# Side-chain swaps in a minibinder for SsgA

The target is the sporulation and cell division protein SsgA from Kitasatospora.

Target sequence: MAVTAARTTRVTLPLSPYPETAIEARLRYDSTDPYAVSLLFPPLHPDDDPVEWWFARALLDEGRRAPTGGGDVTVAPGPGATVHVTLCGRTGRAVVRIPDEAVAGFLRDSFALVPSGAEPAGADLDAELARLCT

Starting binder sequence: MELPSYFTRRAETREEFLELAEEIREEYKRQGYLLAARERGNITIIAVRMPEGDRLVVINEERNVIIIDPLPR

The predicted pose of the binder on its target:
């Protein structure tokens, strides 16, 4: 059975031509993809699709405490009790600034659904991985 | 090349995704070894032992994203 957590929060990010824009974004966790979270941005125009970025839950969690990550997503603590999520796409990179309390609350909700270390779905998969790792 | 921890790579094309997935498979075969692998739908989960530590690699074909996390012992 799939379980989900979500939290909508105001974030700031550059949106051309403006260097700093406040919008509402949504953090999402779904137990069917238990290692990942997504950050969902509303479309700029009603005909556009929303923009969604998937990245590791563990990356978001660790990045609250210290600059973390590699590749297309990095996460670091920012000034004023914020978390900075840097997204590197084809057209450049953007730093999304998110209130730390929103990230922390979202992660707490997600860990209540699927604790850290229990992410593989199903007992058979978890048992097989644990058996092979020892 | 290493398998870094807390790594996320997104691909914009299926070709880019397959190339990245193959690079990851070649890296752990070269420097480490496979502990376990499991597939569920469009998600492949791989545990590998590397000299720098164990890693969990999650390959999500539906999202065209690869995630690498540290795997505690």
């Amino acid at each position: 059975m799939a379980v989900t957590a979500a939290r909508t929060t105001r974030v700031t990010l550059p949106l051309s031509p403006y260097p700093e824009t406040a919008i509402e974004a949504r953090l999402r966790y779904d137990s069917t993809d238990p290692y990942a979270v997504s950050l969902l941005f509303p479309p700029l125009h009603p005909d556009d699709d929303p923009v969604e970025w998937w990245f590791a839950r563990a990356l978001l969690d660790e990045g609250r405490r210290a600059p973390t990550g590699g590749g297309d997503v990095t996460v670091a603590p920012g000034p004023g009790a914020t978390v900075h999520v840097t997204l590197c796409g084809r057209t450049g990179r953007a730093v999304v600034r998110i209130p730390d309390e929103a990230v922390a609350g979202f992660l707490r909700d997600s860990f209540a659904l699927v604790p850290s270390g229990a992410e593989p779905a199903g007992a058979d998969l978890d048992a097989e991985l644990a058996r092979l790792c020892t | 090349m290493e398998l870094p921890s807390y790594f996320t790579r997104r691909a914009e094309t299926r070709e880019e995704f397959l190339e990245l997935a193959e690079e990851i498979r070649e890296e752990y075969k070269r420097q480490g070894y496979l502990l376990a692998a499991r597939e569920r739908g469009n998600i492949t989960i791989i545990a590998v032992r590397m000299p720098e530590g164990d890693r969990l690699v999650v390959i999500n074909e539906e999202r065209n994203v690869i995630i690498i996390d540290p795997l505690p012992r």

All structures and effects described here come from computation, not from laboratory measurement.

## The binder's opening loop and sheet

What does Y6H, in the binder's opening loop, do to binding?

Prediction: The variant is less likely to bind, by the model, so the start remains the incumbent, the best design so far. Histidine offers a smaller, more polar ring, but neither design is placed reliably enough on the target to compare contacts.

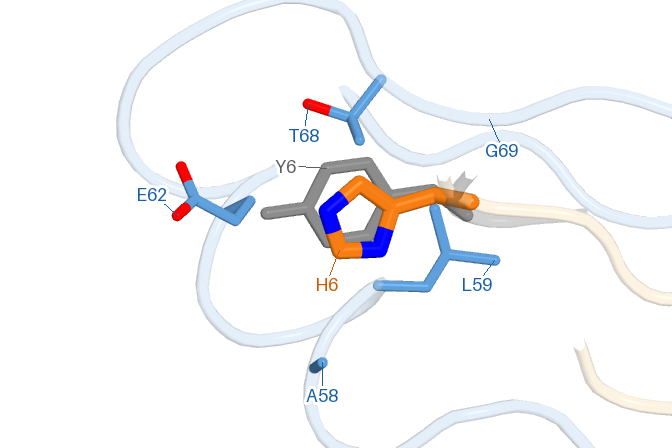
Y6H near target A58, L59, E62 and T68, with the old side chain gray, the new one orange and target residues blue. Only one of the repeated predictions is pictured each time, with dashes for its possible hydrogen bonds; the text goes by what most predictions agree on, which may be fewer bonds.

How does R10E, on the binder's first strand, fare?

Prediction: The swap is predicted to weaken binding and is dropped. It turns a positive charge negative, though without a dependable pose for either design, no particular repulsion can be blamed.

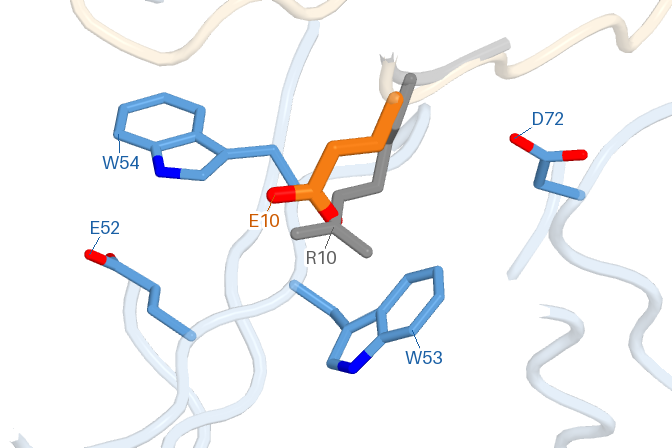
R10E with target E52, W53, W54 and D72.

What follows from Y6M+F7W, where the opening loop joins the first strand?

Prediction: Predicted binding is weaker, and the start stays. One ring gives way to a flexible chain while its neighbour grows. Both poses are uncertain, and the effects of the two swaps cannot be separated.

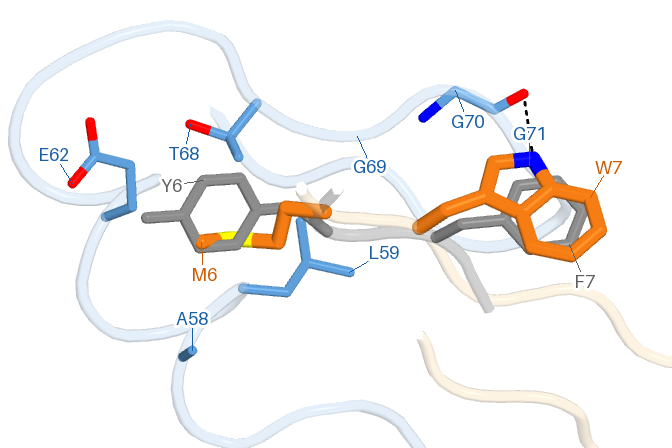
Y6M+F7W with target A58, L59, E62 and T68 through G71.

Does L56D, on the fourth strand, help or hurt?

Prediction: By the model, this variant is less likely to bind. Aspartate is charged and generally suits strands less well than leucine, which may matter, but there are no trustworthy contacts to compare.

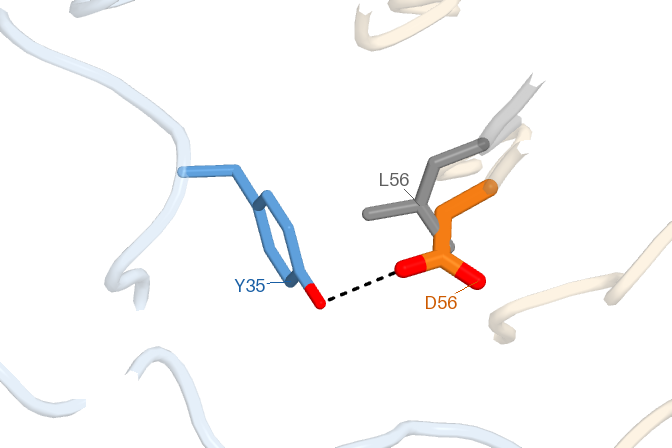
L56D beside target Y35.

## Along the binder's strands

What happens with R38W+R49F, on the second strand and in a later loop?

Prediction: Together the swaps are predicted to weaken binding, and neither is kept. Two positive side chains become bulky aromatics. With the docking unresolved before and after, either could be responsible.

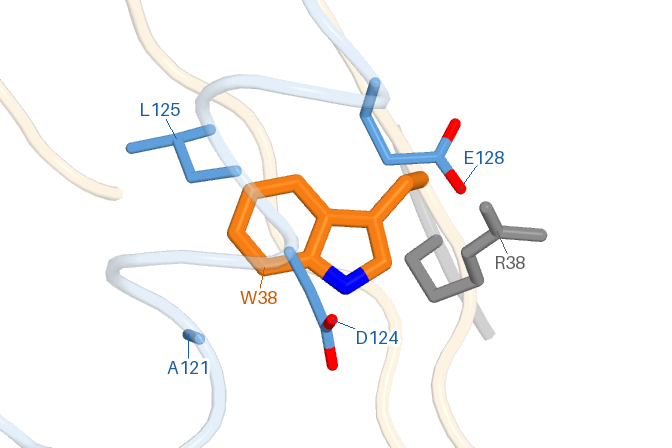
R38W with target A121, D124, L125 and E128.

How does T8V, on the first strand, compare with the incumbent?

Prediction: Its predicted binding is weaker. Valine keeps threonine's branched shape but lacks the hydroxyl, so that group may be useful, although the uncertain poses cannot show how.

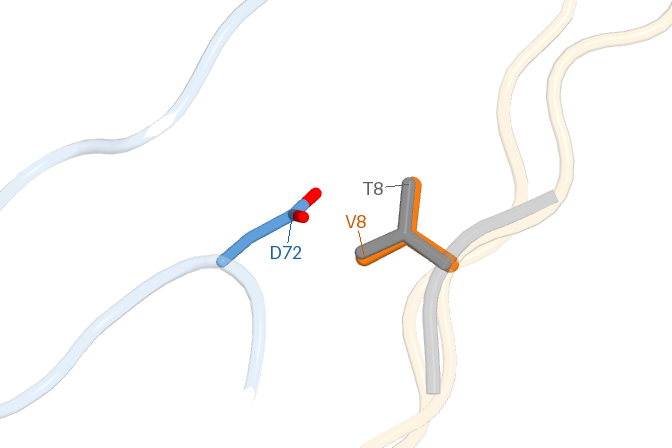
T8V near target D72, with the old binder laid onto the new pose.

What about Y6S, just ahead of that strand?

Prediction: The model makes this variant less likely to bind. Contacts remain unclear, but since serine and histidine both fall short, tyrosine's large ring may be what suits this position.

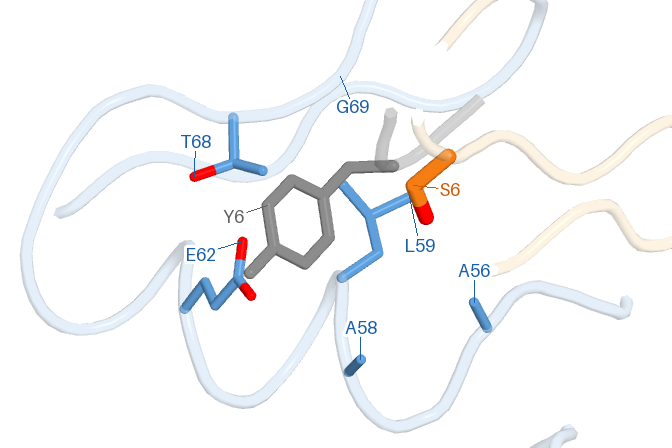
Y6S with target A56, A58, L59, E62 and T68.

What does T8M do on the first strand?

Prediction: It is predicted to weaken binding, leaving the start as incumbent. Neither design settles into a clear pose. Methionine and valine differ in shape but both lack a hydroxyl, which suggests a preference for threonine's small, polar side chain.

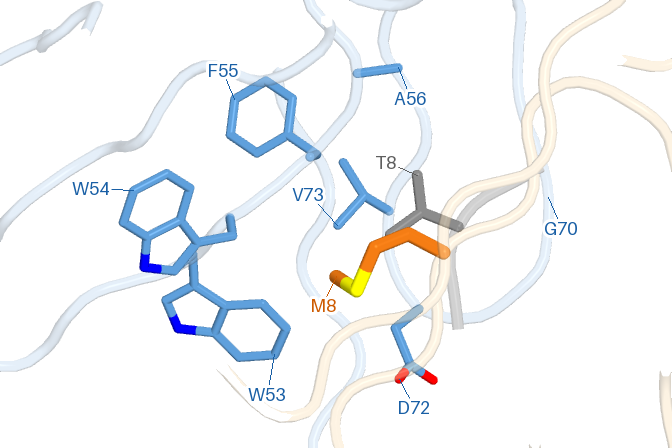
T8M with target W53, F55, G70, D72 and V73.

How does R38I, on the second strand, fare?

Prediction: Predicted binding is stronger, and the variant becomes the incumbent. The design with R38 has no reliable placement, whereas I38 rests against target A121, D124 and L125, around the start of a helix. A compact, strand-favouring hydrophobe plausibly fits this patch. Tryptophan may be too large, but it appears only alongside R49F.

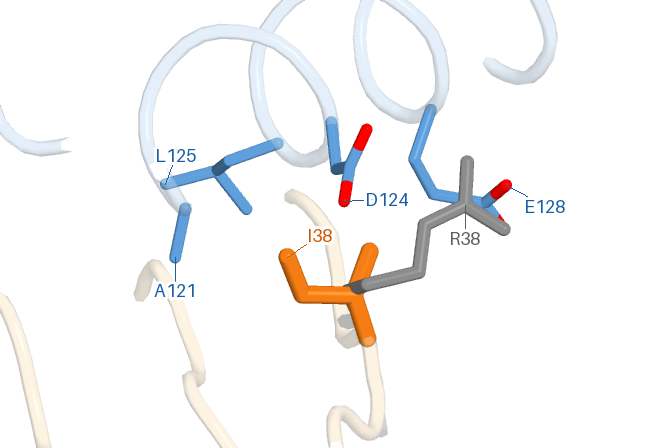
R38I with target A121, D124, L125 and E128.

What is the effect of F7Y+D69Q, on the first and fifth strands?

Prediction: The variant is far more likely to bind, by the model, and both swaps carry forward. Binder Y7 lies against target G70 and G71 just as F7 does, and Q69, like D69, only grazes target Y35, A56 and A58. These contacts do not explain the gain. The added hydroxyl, the removed negative charge or both could contribute.

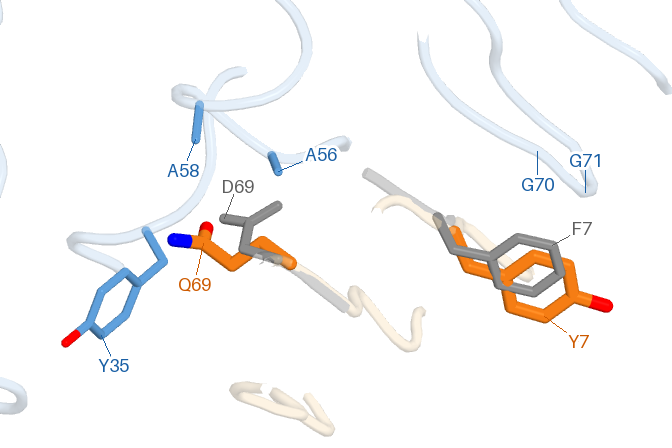
F7Y+D69Q with target Y35, A56, A58, G70 and G71.

Does R10M, on the first strand, alter binding?

Prediction: Predicted binding is about the same, so R10 stays. Arginine packs against target W53 and D72, methionine against W53 and W54, and both keep a backbone hydrogen bond to D72. Binder E12 also gains a salt bridge with target R90, and binder V65 meets target W54. Given R10E, a long side chain without negative charge may be enough here.

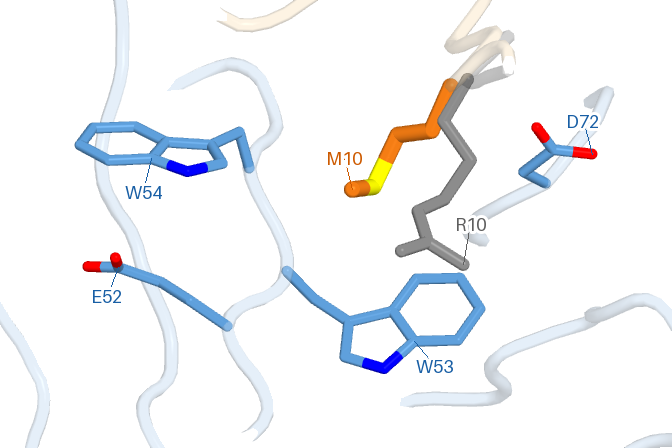
R10M with target E52, W53, W54 and D72.

## The rim and the supporting fold

What does N42L do in the loop between the binder's second and third strands?

Prediction: It is predicted to strengthen binding and joins the incumbent. Neither asparagine nor leucine touches the target consistently, so contacts offer no explanation. An indirect effect on the loop's shape is possible.

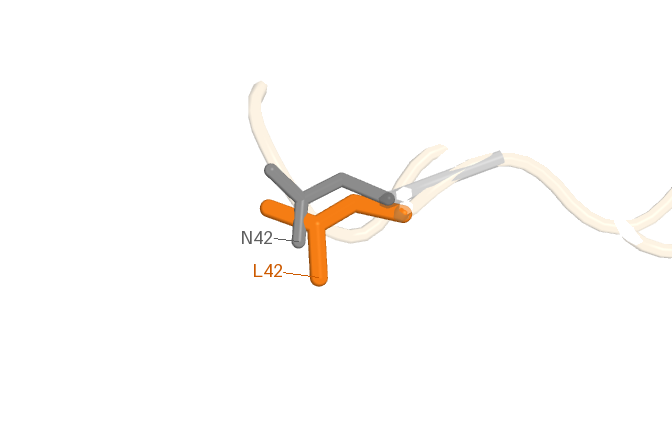
N42L, with no target residue close enough to be drawn.

How does Q69V, on the fifth strand, compare?

Prediction: This variant is less likely to bind, by the model, and Q69 is retained. Glutamine brushes target Y35, A56 and A58, while valine brushes only the alanines. A new salt bridge between binder E16 and target R90 does not make up the difference. Glutamine's longer, neutral polar side chain may fit better, though such light contacts are thin evidence.

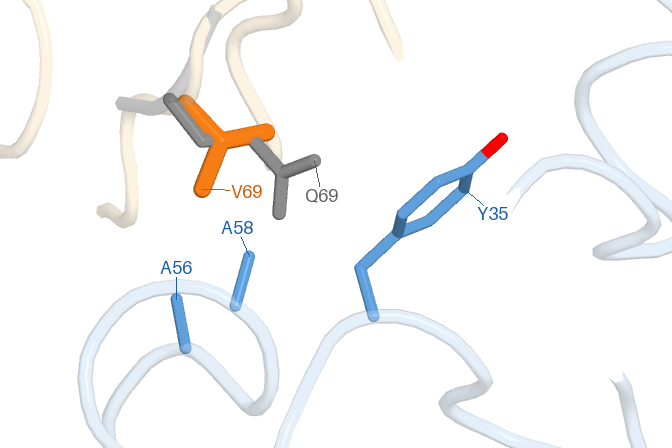
Q69V with target Y35, A56 and A58.

What follows from F17L, in the binder's helix?

Prediction: Predicted binding is stronger, making this the new incumbent. Neither side chain has a lasting contact with the target. Elsewhere, binder L34, R49 and Q69 gain packing against target L132, L129 and A56 respectively, while binder R10 loses its packing against target D72. The smaller residue may let the sheet settle differently on the target.

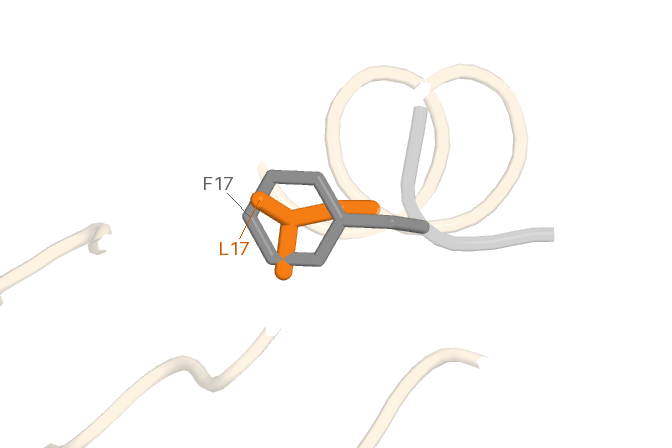
F17L, with no target residue near enough to appear.

What does P72Q change in the binder's tail?

Prediction: The likelihood of binding is essentially unchanged, by the model, and P72 stays. Proline sits against target Y35 and G117, whereas glutamine forms a hydrogen bond to target S116. Binder Q69 also loses its packing against target A56. The polar contact may roughly offset the lost packing.

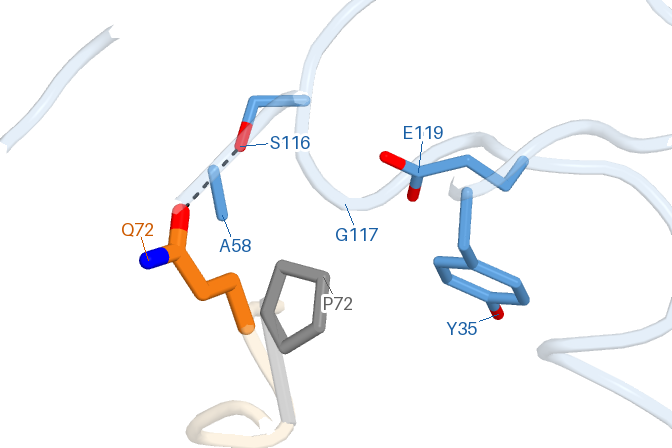
P72Q with target Y35, A58, S116, G117 and E119.

## Around target D72, L132 and Y35

How does R9G, on the binder's first strand, fare?

Prediction: Predicted binding holds about level, so the incumbent keeps R9. A salt bridge to target D72 dwindles to a glancing contact, and binder Q69 stops packing against target A56. Binder R10 gains packing against D72, which may compensate. The salt bridge appears dispensable.

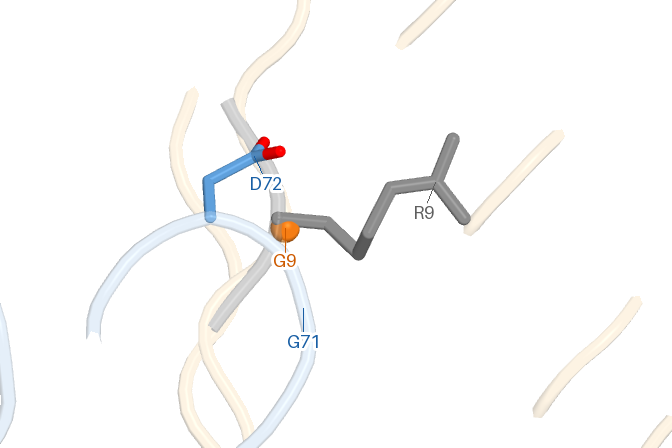
R9G with target G71 and D72.

What happens with L34P, in the loop before the second strand?

Prediction: The variant is about as likely to bind, by the model, and is not adopted. Leucine leans on target L132, while proline makes no regular contact. Binder R49 picks up target C133, perhaps in compensation, and binder R9 loses its salt bridge with target D72.

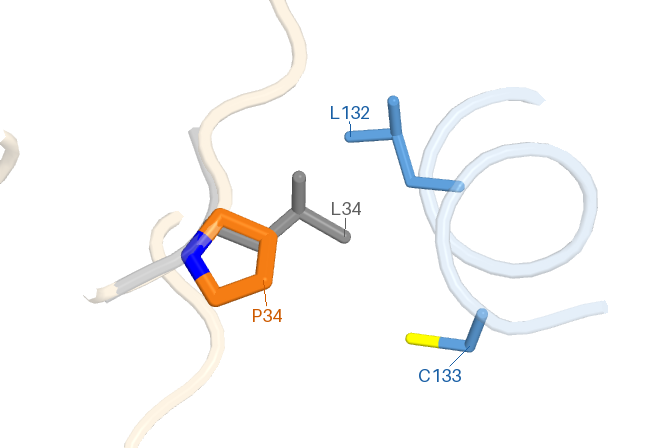
L34P with target L132 and C133.

What does L56F do on the fourth strand?

Prediction: The swap is predicted to weaken binding greatly, and L56 remains. Leucine packs against target Y35, and phenylalanine reaches target L125 as well. Binder R49 gains target C133, but binder R73 loses its salt bridge with target D126. The rigid ring may crowd the interface and displace the tail, so touching more residues need not mean a better fit.

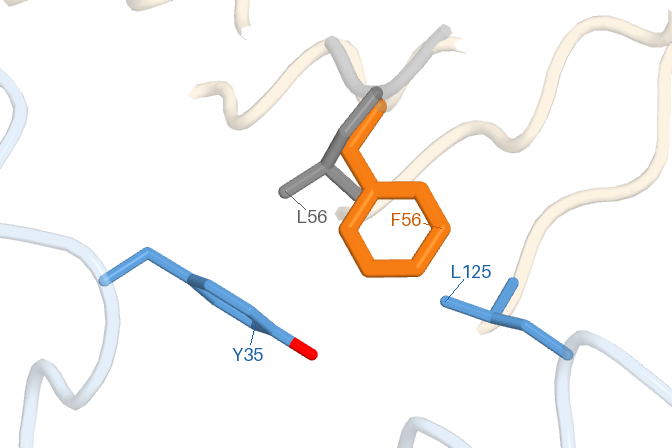
L56F with target Y35 and L125.

## The whole interface

The best design of the series carries F7Y+F17L+R38I+N42L+D69Q. Its predicted binding is far stronger than the start's, and its interface is modelled with confidence.

Final binder sequence: MELPSYYTRRAETREELLELAEEIREEYKRQGYLLAAIERGLITIIAVRMPEGDRLVVINEERNVIIIQPLPR

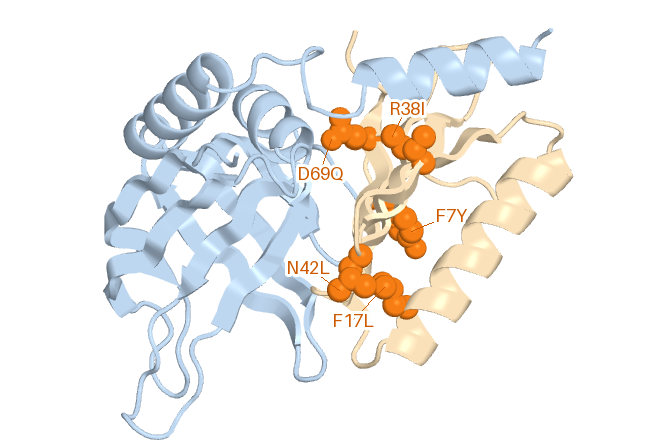
The whole final complex, with the target pale blue, the binder pale orange and the side chains that differ from the start as orange spheres.

## What SsgA wants from a binder

The predictions favour a binder that pairs its backbone with the target loop from G70 to D72, using positions 6, 8 and 10. Tyrosine suits position 6, against target A58, L59, E62 and T68, and threonine suits position 8, against target F55 and V73. Position 10 accepts arginine or methionine beside target W53. Binder Y7 and Q69 are favoured as a pair, with glutamine preferred to valine at 69.

They also favour compact hydrophobic side chains across the sheet. Binder A36, I38, I45 and A47 cover the target helix around L125 and L129, while binder I45, L56 and V58 meet target Y35. Salt bridges accompany this packing, from binder E12, R40 and R73 to target R90, D124 and D126 respectively, though no variant swaps those positions. Leucines at binder positions 17 and 42 improve predicted binding without steady contacts of their own, and positions 9, 34 and 72 tolerate the swaps tried.

The predictions argue against histidine or serine at binder position 6, valine or methionine at 8, and a negative charge at 10 or 56. Above all, they favour keeping leucine rather than the bulkier phenylalanine at 56.